Designing a minibinder against a SegE-like GIY-YIG domain

The binder covers a largely hydrophobic helix, the long loop after it and the polar edge of a neighbouring helix. This surface belongs to a putative endonuclease from Enterobacteriaceae, a SegE-like GIY-YIG domain-containing protein.

The target sequence: MVDWLYSPDWSEDDITCGRYAGFVYVFFFPDTEEKYIGVKQIYKGIKDAKKIKESSIENGWREYKTSSKRVQDMIDSGMNYTRTILWAFPTMTEANYAEAMLIMIHSLDYNILNMAMMSKCRLPKGEQQRKMRGIIQTIEGWLN

The starting binder, with 63 residues and two helices: NRERAEQREALIRQYKEEVRAIFERRADLRRAGEGSGRELRERLARELYRLLDEYEAKLRALQ

A model of the two together, with the target as the first chain:
């Protein structure tokens, strides 16, 4: 299992600092240029970072291979790949929204492994919504 | 050929702009109190899938 890569200004310490409930990520297969976009909750049962405690248990994010059987099979077959944490969010509402936007934006890319699926997601509000526009623009710059 | 590839790339960019606009419009409606969260999510899904179908057809026509 390759180590997580981090987008600029992000680090492992940021993920576990207690300010974030979940993150969006990308798996990239350089030989085929295929990519898979996903989301991961950092702590078991914690959808809002305000509820994180010292006793909170990590949700297996360090060795995570995605929920995609196709991606798991590609990794298990020995394909070269990277996995990058793109952005972490204080709430799973924000993380799920960001994932949905990114998947739909990239649904017509020939190299996208995601199926175009609208999951249940709630709209972020107020300042979260304003920040989301800039966050997605930044992530899009890194993805292509 | 290069012209067809450029046309395909332009369609994909246009699609991405429209996807962003649909998400923004839904967020604006939610801020304004227009409808329940469930109703807005269902409308969002319909609009996005209609847009996807439209652009898949346009891309297929370029072949």
């Amino acid at each position: 299992m390759v180590d997580w890569l981090y987008s600029p200004d992000w680090s492992e310490d940021d993920i576990t600092c207690g300010r974030y409930a979940g993150f969006v990520y990308v798996f990239f297969f350089p030989d085929t240029e295929e990519k898979y976009i996903g989301v991961k909750q950092i702590y078991k049962g914690i959808k809002d970072a305000k509820k994180i405690k010292e006793s909170s248990i990590e949700n297996g994010w360090r060795e995570y291979k995605t929920s995609s059987k196709r991606v798991q099979d590609m990794i298990d077959s020995g394909m070269n790949y990277t996995r990058t944490i793109l952005w972490a969010f204080p709430t799973m509402t924000e993380a799920n929204y960001a994932e949905a936007m990114l998947i739909m934006i990239h649904s017509l890319d020939y190299n996208i492994l995601n199926m175009a699926m609208m999951s249940k997601c709630r709209l972020p509000k107020g300042e979260q919504q304003r920040k989301m526009r800039g966050i997605i623009q930044t992530i899009e710059g890194w993805l292509n | 050929n290069r012209e067809r590839a450029e046309q395909r790339e332009a369609l994909i960019r246009q699609y991405k702009e429209e996807v962003r606009a649909i998400f923004e419009r839904r967020a604006d409606l939610r801020r304004a109190g227009e409808g329940s969260g469930r109703e807005l999510r269902e409308r969002l899904a319909r609009e996005l899938y209609r847009l996807l179908d439209e652009y898949e057809a346009k891309l297929r026509a370029l072949q």

All structures and binding outcomes here are computed rather than measured. Every mutation is made in the binder, on the best design so far, which we call the current lead.

G37N: keep or toss? Toss; predicted binding worsens. Gly37, in the binder's second helix, has no stable contact with the target, and the asparagine mutant cannot be placed reliably, so contacts do not explain the loss.

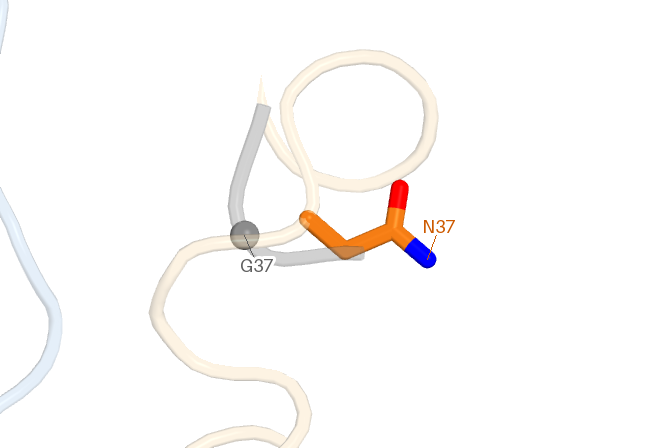
G37N is overlaid on the lead's pose, old side chain gray and new orange, with no target residue (blue in close-ups) near enough to draw. In every panel, a dashed line is a polar contact in that particular model; some don't hold up in repeat predictions, and the text doesn't count them.

Is Y15I/L48V/E56M a stronger binder than the current lead, or a weaker one? Weaker, the prediction says. In the lead, Tyr15 hydrogen-bonds to the backbone of target Met104, Leu48 rests on target Met104 and Met118, and Tyr15 and Glu56 meet target Leu108. Isoleucine lacks tyrosine's hydroxyl and valine has less reach than leucine, but the mutant's placement is uncertain and no single mutation can be blamed.

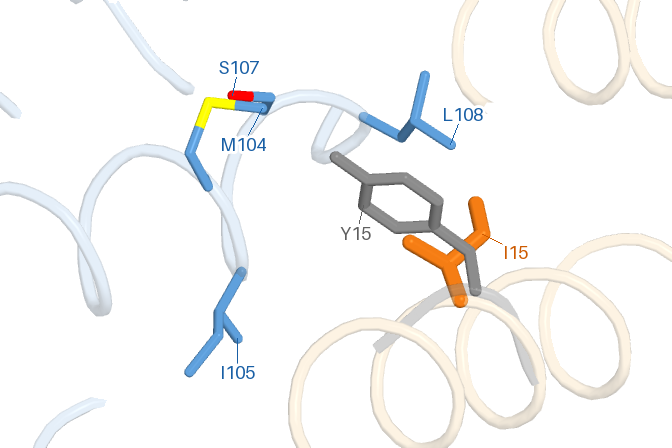
Y15I is overlaid beside target Met104, Ile105, Ser107 and Leu108.

What is the binding outcome of R20K/F23R/L48V? A predicted reduction. The lead's Arg20 touches target Ile105 and pairs with Glu140, while its Phe23 lies against target Tyr97 and Met101. Putting charge on that oily patch while shortening binder Leu48 may be costly, though there is no dependable mutant complex to inspect.

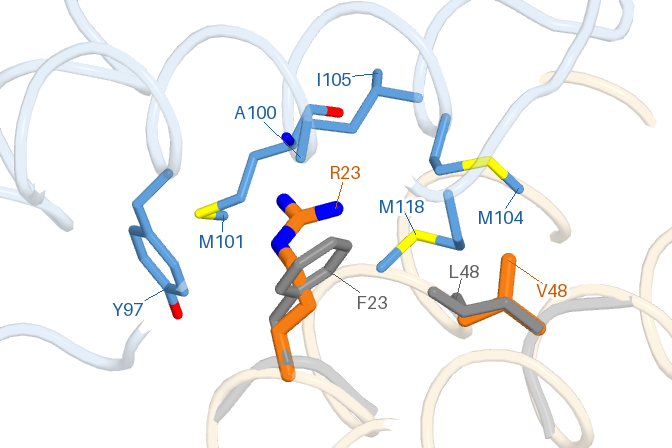
F23R/L48V is overlaid near target Tyr97, Met101, Met104 and Met118.

Should we keep I12M/L48A/L52I or toss it? Toss it; modelled binding declines. Binder Ile12 only grazes target Leu108 and Asp109, whereas Leu52 sits against Leu108 and Leu48 spans two target methionines. Alanine could leave a hollow there, but the mutations come together and the binding arrangement is unresolved.

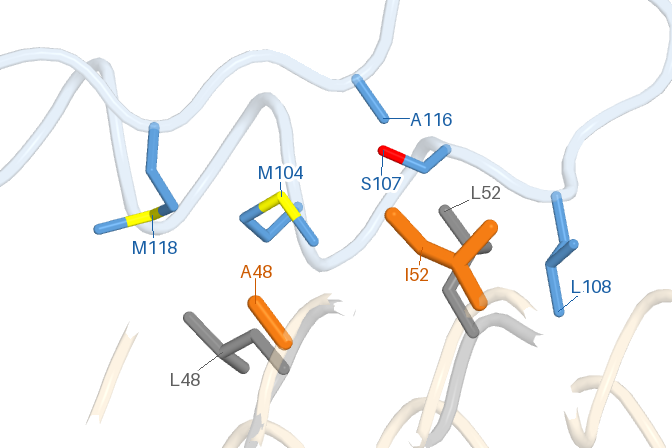
L48A/L52I is overlaid near target Met104, Leu108 and Met118.

Does F23L make a stronger binder or a weaker one? A weaker one, by prediction, with no trustworthy placement. Leucine is still hydrophobic, which suggests that target Tyr97 and Met101 need the size or flat face of the binder's phenylalanine ring.

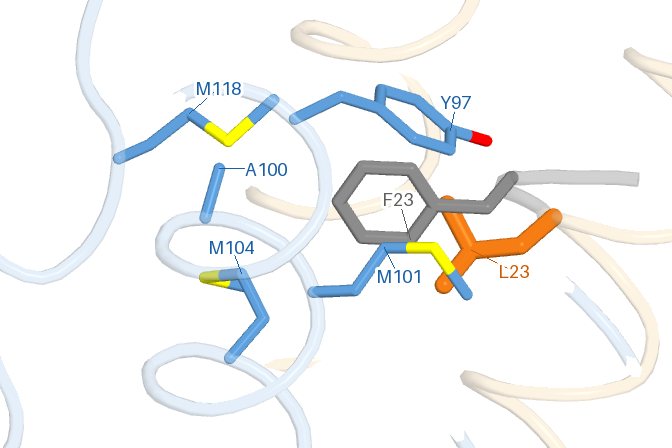
F23L is shown with target Tyr97, Met101 and Met118.

What does R41S do to binding? It brings a large predicted improvement and becomes the current lead. Arg41, in the binder's second helix, lies against target Lys120 and Cys121; serine instead hydrogen-bonds to the Cys121 backbone. Binder Leu40 also takes over from Arg26 against target Leu123. A small polar group probably suits this positively charged loop better than a long, positive one.

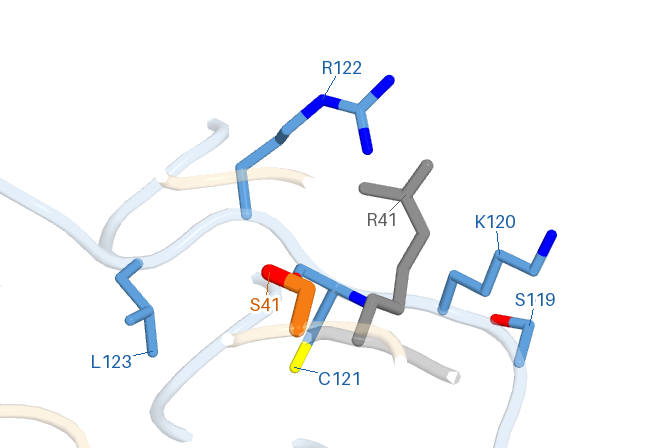
R41S is shown with the target loop from Ser119 to Leu123.

K16R/R20L/R30Y: keep or toss? Keep; computed binding improves, and all three first-helix mutations carry forward. Arg16 preserves lysine's contact with target Ile105 and salt bridge to Asp109, though it nears the target's positive Lys35. Leu20 stays on Ile105 but gives up the bridge to target Glu140. Tyr30 holds target Leu123 without arginine's like-charge contact with Lys125. Relieving that repulsion may help, but its share is unknown.

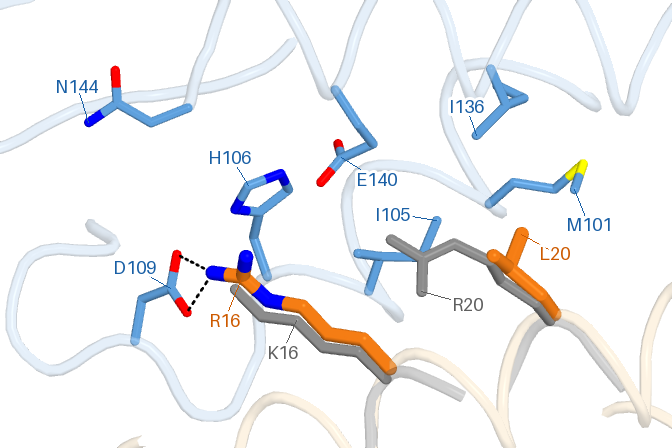
K16R/R20L is shown with target Ile105, Asp109 and Glu140.

Which describes Y30H/L44I/E56Q, stronger or weaker? Neither; it is predicted to bind about equally, so the lead stays. His30 retains target Leu123 and adds a hydrogen bond to Gln129, while Ile44 nearly loses leucine's contact with target Met118. Binder position 56 only brushes target Leu108 either way. Gain and loss may cancel.

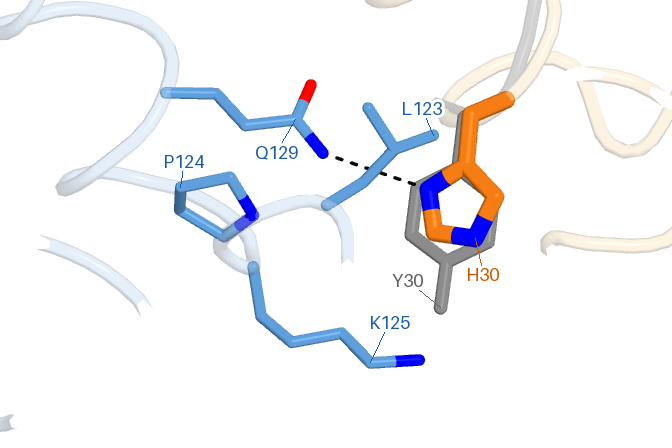
Y30H is shown with target Leu123, Pro124, Lys125 and Gln129.

How does binding respond to R16Y? With a large predicted reduction. Tyrosine still meets target Ile105 but cannot form the salt bridge to Asp109. The binder shifts, and its Leu20 leaves Ile105, suggesting that the charge pair helps hold the first helix in position.

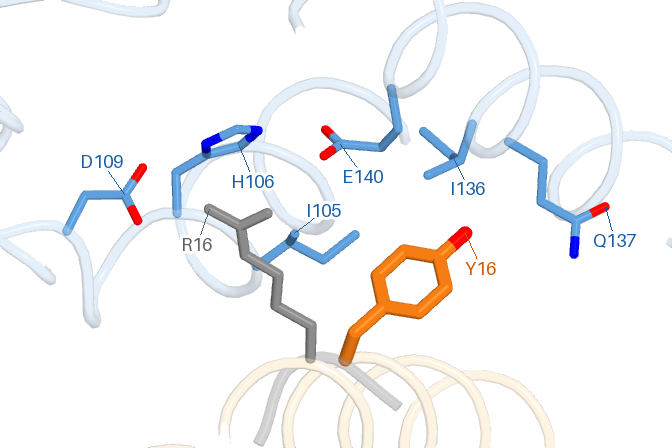
R16Y is shown with target Ile105, His106 and Asp109.

Is L44W one to keep or toss? Toss; expected binding worsens. Tryptophan keeps leucine's contact with target Met118 and also reaches Ala100 and Cys121, and binder Arg16 gains a hydrogen bond to the target backbone. Yet binder Phe23 loses Met118, so the bulky ring may be crowding out a more useful contact.

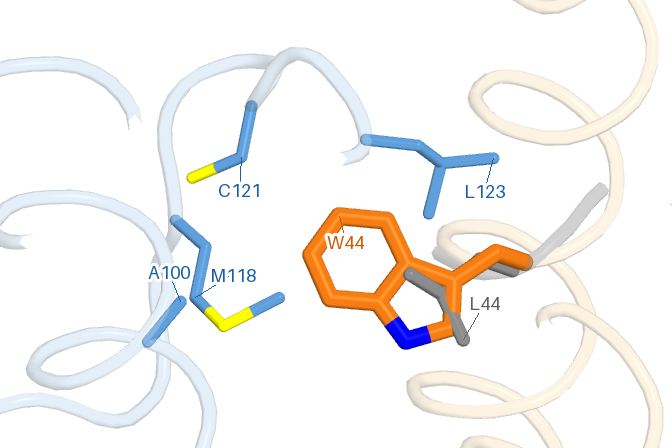
L44W is shown with target Ala100, Met118, Cys121 and Leu123.

Is F23R/A45V stronger or weaker than the current lead? Far weaker, as modelled. The lead's Phe23 nestles among target Tyr97, Met101 and Met118, and its Ala45 also meets Met118. Burying a charge is a plausible cause, as is crowding by valine; the mutant has no reliable docking to distinguish them.

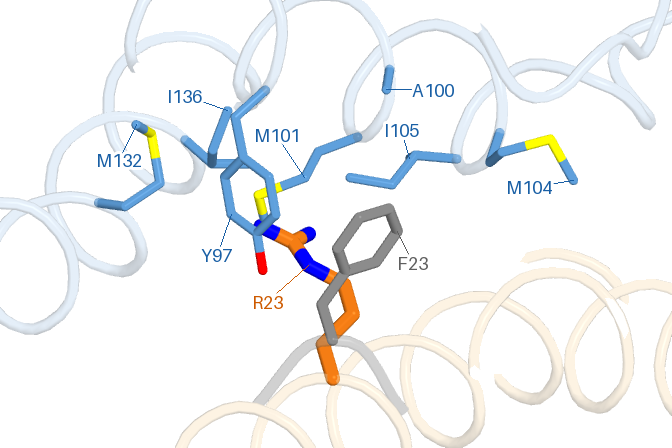
F23R is overlaid near target Tyr97, Met101 and Met104.

What is the binding outcome of R26Y/G37N? A large predicted improvement, giving a new lead. Tyr26, like the arginine before it, only skims target Leu123. Asn37, unlike glycine, reaches target Arg122 and hydrogen-bonds to the Leu123 backbone. Binder Ser41 moves its hydrogen bond from Cys121 to Leu123 and also meets Arg122, while binder Arg16 bonds to the backbone of target Ile105 and escapes Lys35.

Recall that G37N alone fares worse in the starting design. Perhaps asparagine needs the room left by R41S, though R26Y or the other intervening mutations could matter too.

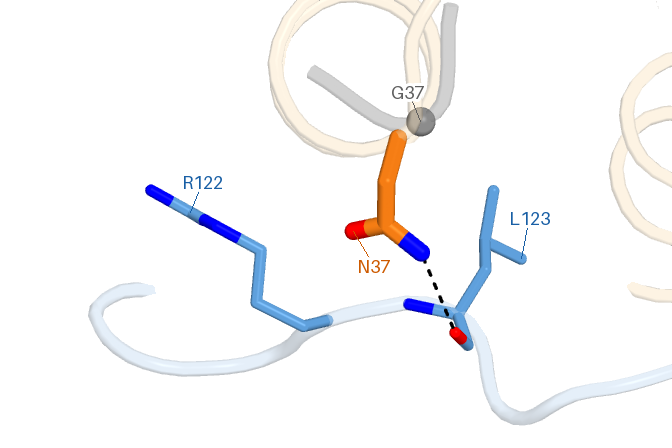
G37N is shown with target Arg122 and Leu123.

R16K: keep or toss? Either; predicted binding is about unchanged, and Arg16 stays. Lysine loses the backbone hydrogen bond to target Ile105, and binder Asn37 slips off target Arg122. Packing against Ile105 and the bridge to target Asp109 survive, so positive charge appears to be what counts.

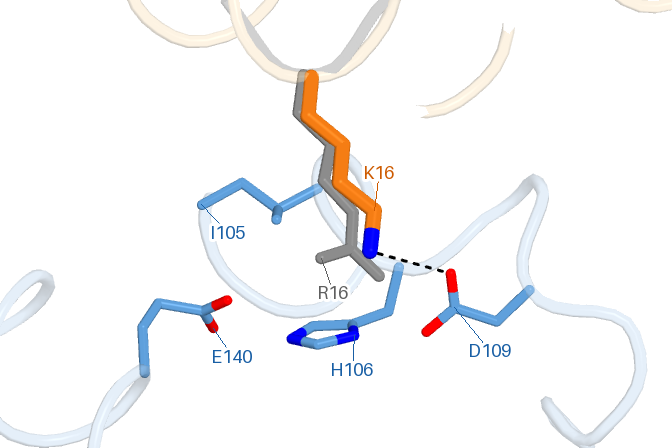
R16K is shown with target Ile105, His106, Asp109 and Glu140.

Would L40K/Y55D bind more strongly or more weakly? More weakly, in the computation. Lys40 touches target Leu123 more than leucine does, but Asp55 nearly abandons tyrosine's contact with target Leu108. A short acid is probably a poor cover for leucine. However, binder Tyr30 and Ser41 also lose packing against the target loop, so the cause is not isolated.

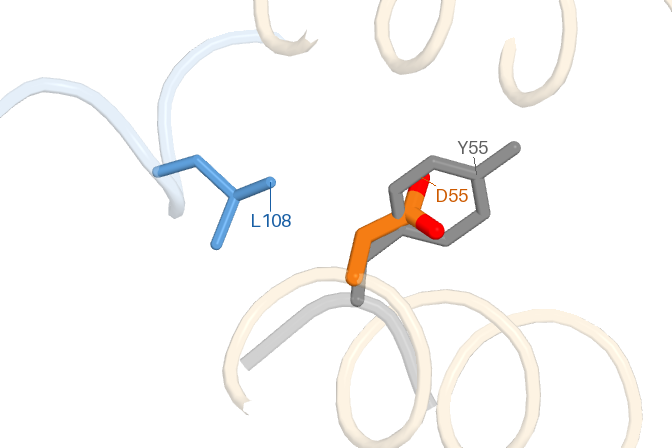
Y55D is shown with target Leu108.

What happens to binding with Y30W? No meaningful shift is predicted, and Tyr30 stays. Tryptophan likewise covers target Leu123 and adds a hydrogen bond to the Pro124 backbone, while binder Asn37 loses target Arg122. Either ring seems to serve.

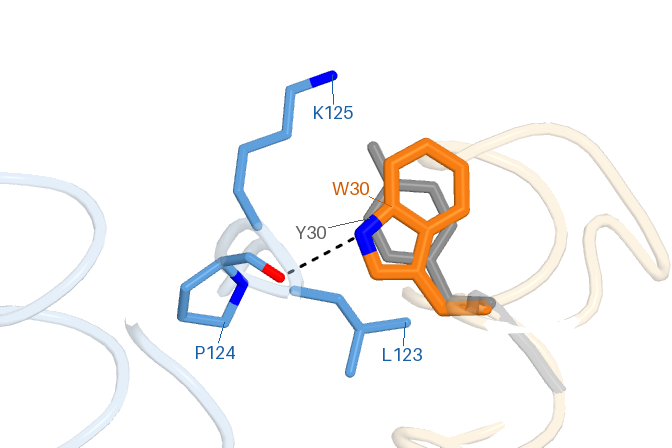
Y30W is shown with target Leu123, Pro124 and Lys125.

Do we keep or toss L20R? Either would do; modelled binding holds steady, and Leu20 remains. Both side chains lean on target Ile105, and arginine does not recover its earlier bridge to Glu140. Its hydrocarbon stem apparently stands in for leucine.

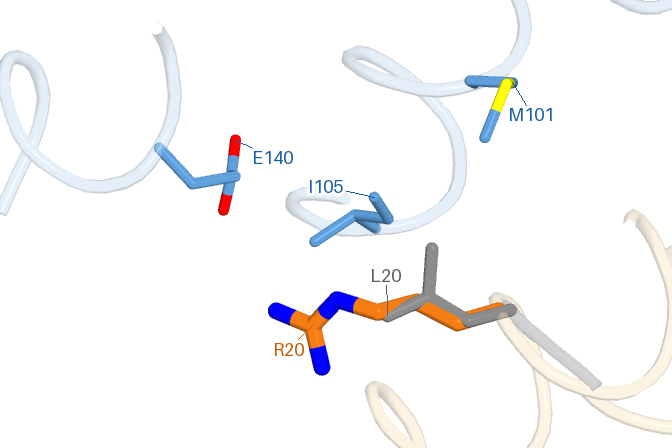
L20R is shown with target Met101, Ile105 and Glu140.

Which fits F23V/Y49I, a stronger binder or a weaker one? A weaker one is predicted. Val23 keeps target Met101 but loses Tyr97 and Met118. Ile49 touches target Met104 and Met118, surrendering tyrosine's contact with Ala116 and hydrogen bond to the Met118 backbone. Binder Val19 also lifts off the target helix. Either lost ring could contribute.

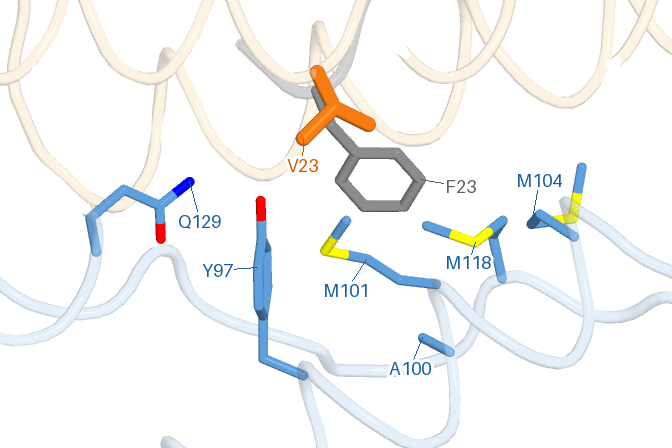
F23V is shown with target Tyr97, Met101 and Met118.

The best design overall carries K16R/R20L/R26Y/R30Y/G37N/R41S. Its interface is confidently modelled, and it is predicted to bind far better than the start.

Its sequence: NRERAEQREALIRQYREEVLAIFERYADLYRAGEGSNRELSERLARELYRLLDEYEAKLRALQ

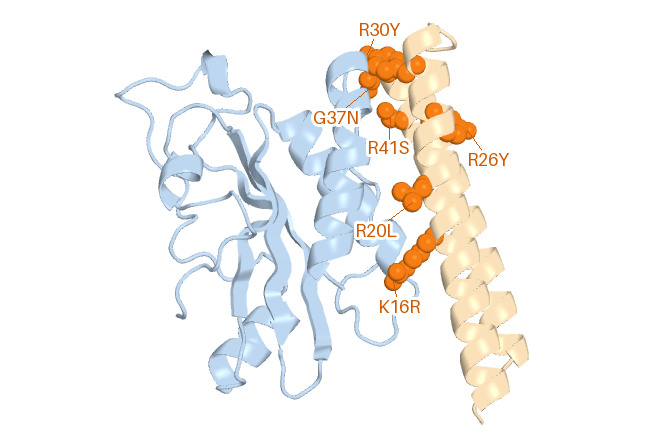
The final complex shows the target in pale blue, the binder in pale orange and the mutated side chains as orange spheres.

So what does this target want? The predictions favor a hydrophobic centre, with binder Phe23 against target Tyr97, Met101 and Met118, and binder Val19, Leu44 and Leu48 covering target Met104, Ile105 and Met118. Binder Tyr15 and Tyr49 combine packing with hydrogen bonds to the target backbone, while binder Leu52, Tyr55 and Leu59 surround target Leu108.

Around that centre, they favor arginine or lysine at binder position 16, facing target Asp109, and compact polar residues along the target loop: serine at 41 and, alongside it, asparagine at 37. Position 20 accepts leucine or arginine, and position 30 several aromatic rings. They argue against shrinking Phe23, replacing the charge at 16 with tyrosine or putting tryptophan at 44. More tentatively, since these mutations come only in combination, they disfavor charge at 23, shorter side chains at 48 and the loss of tyrosines 15, 49 or 55.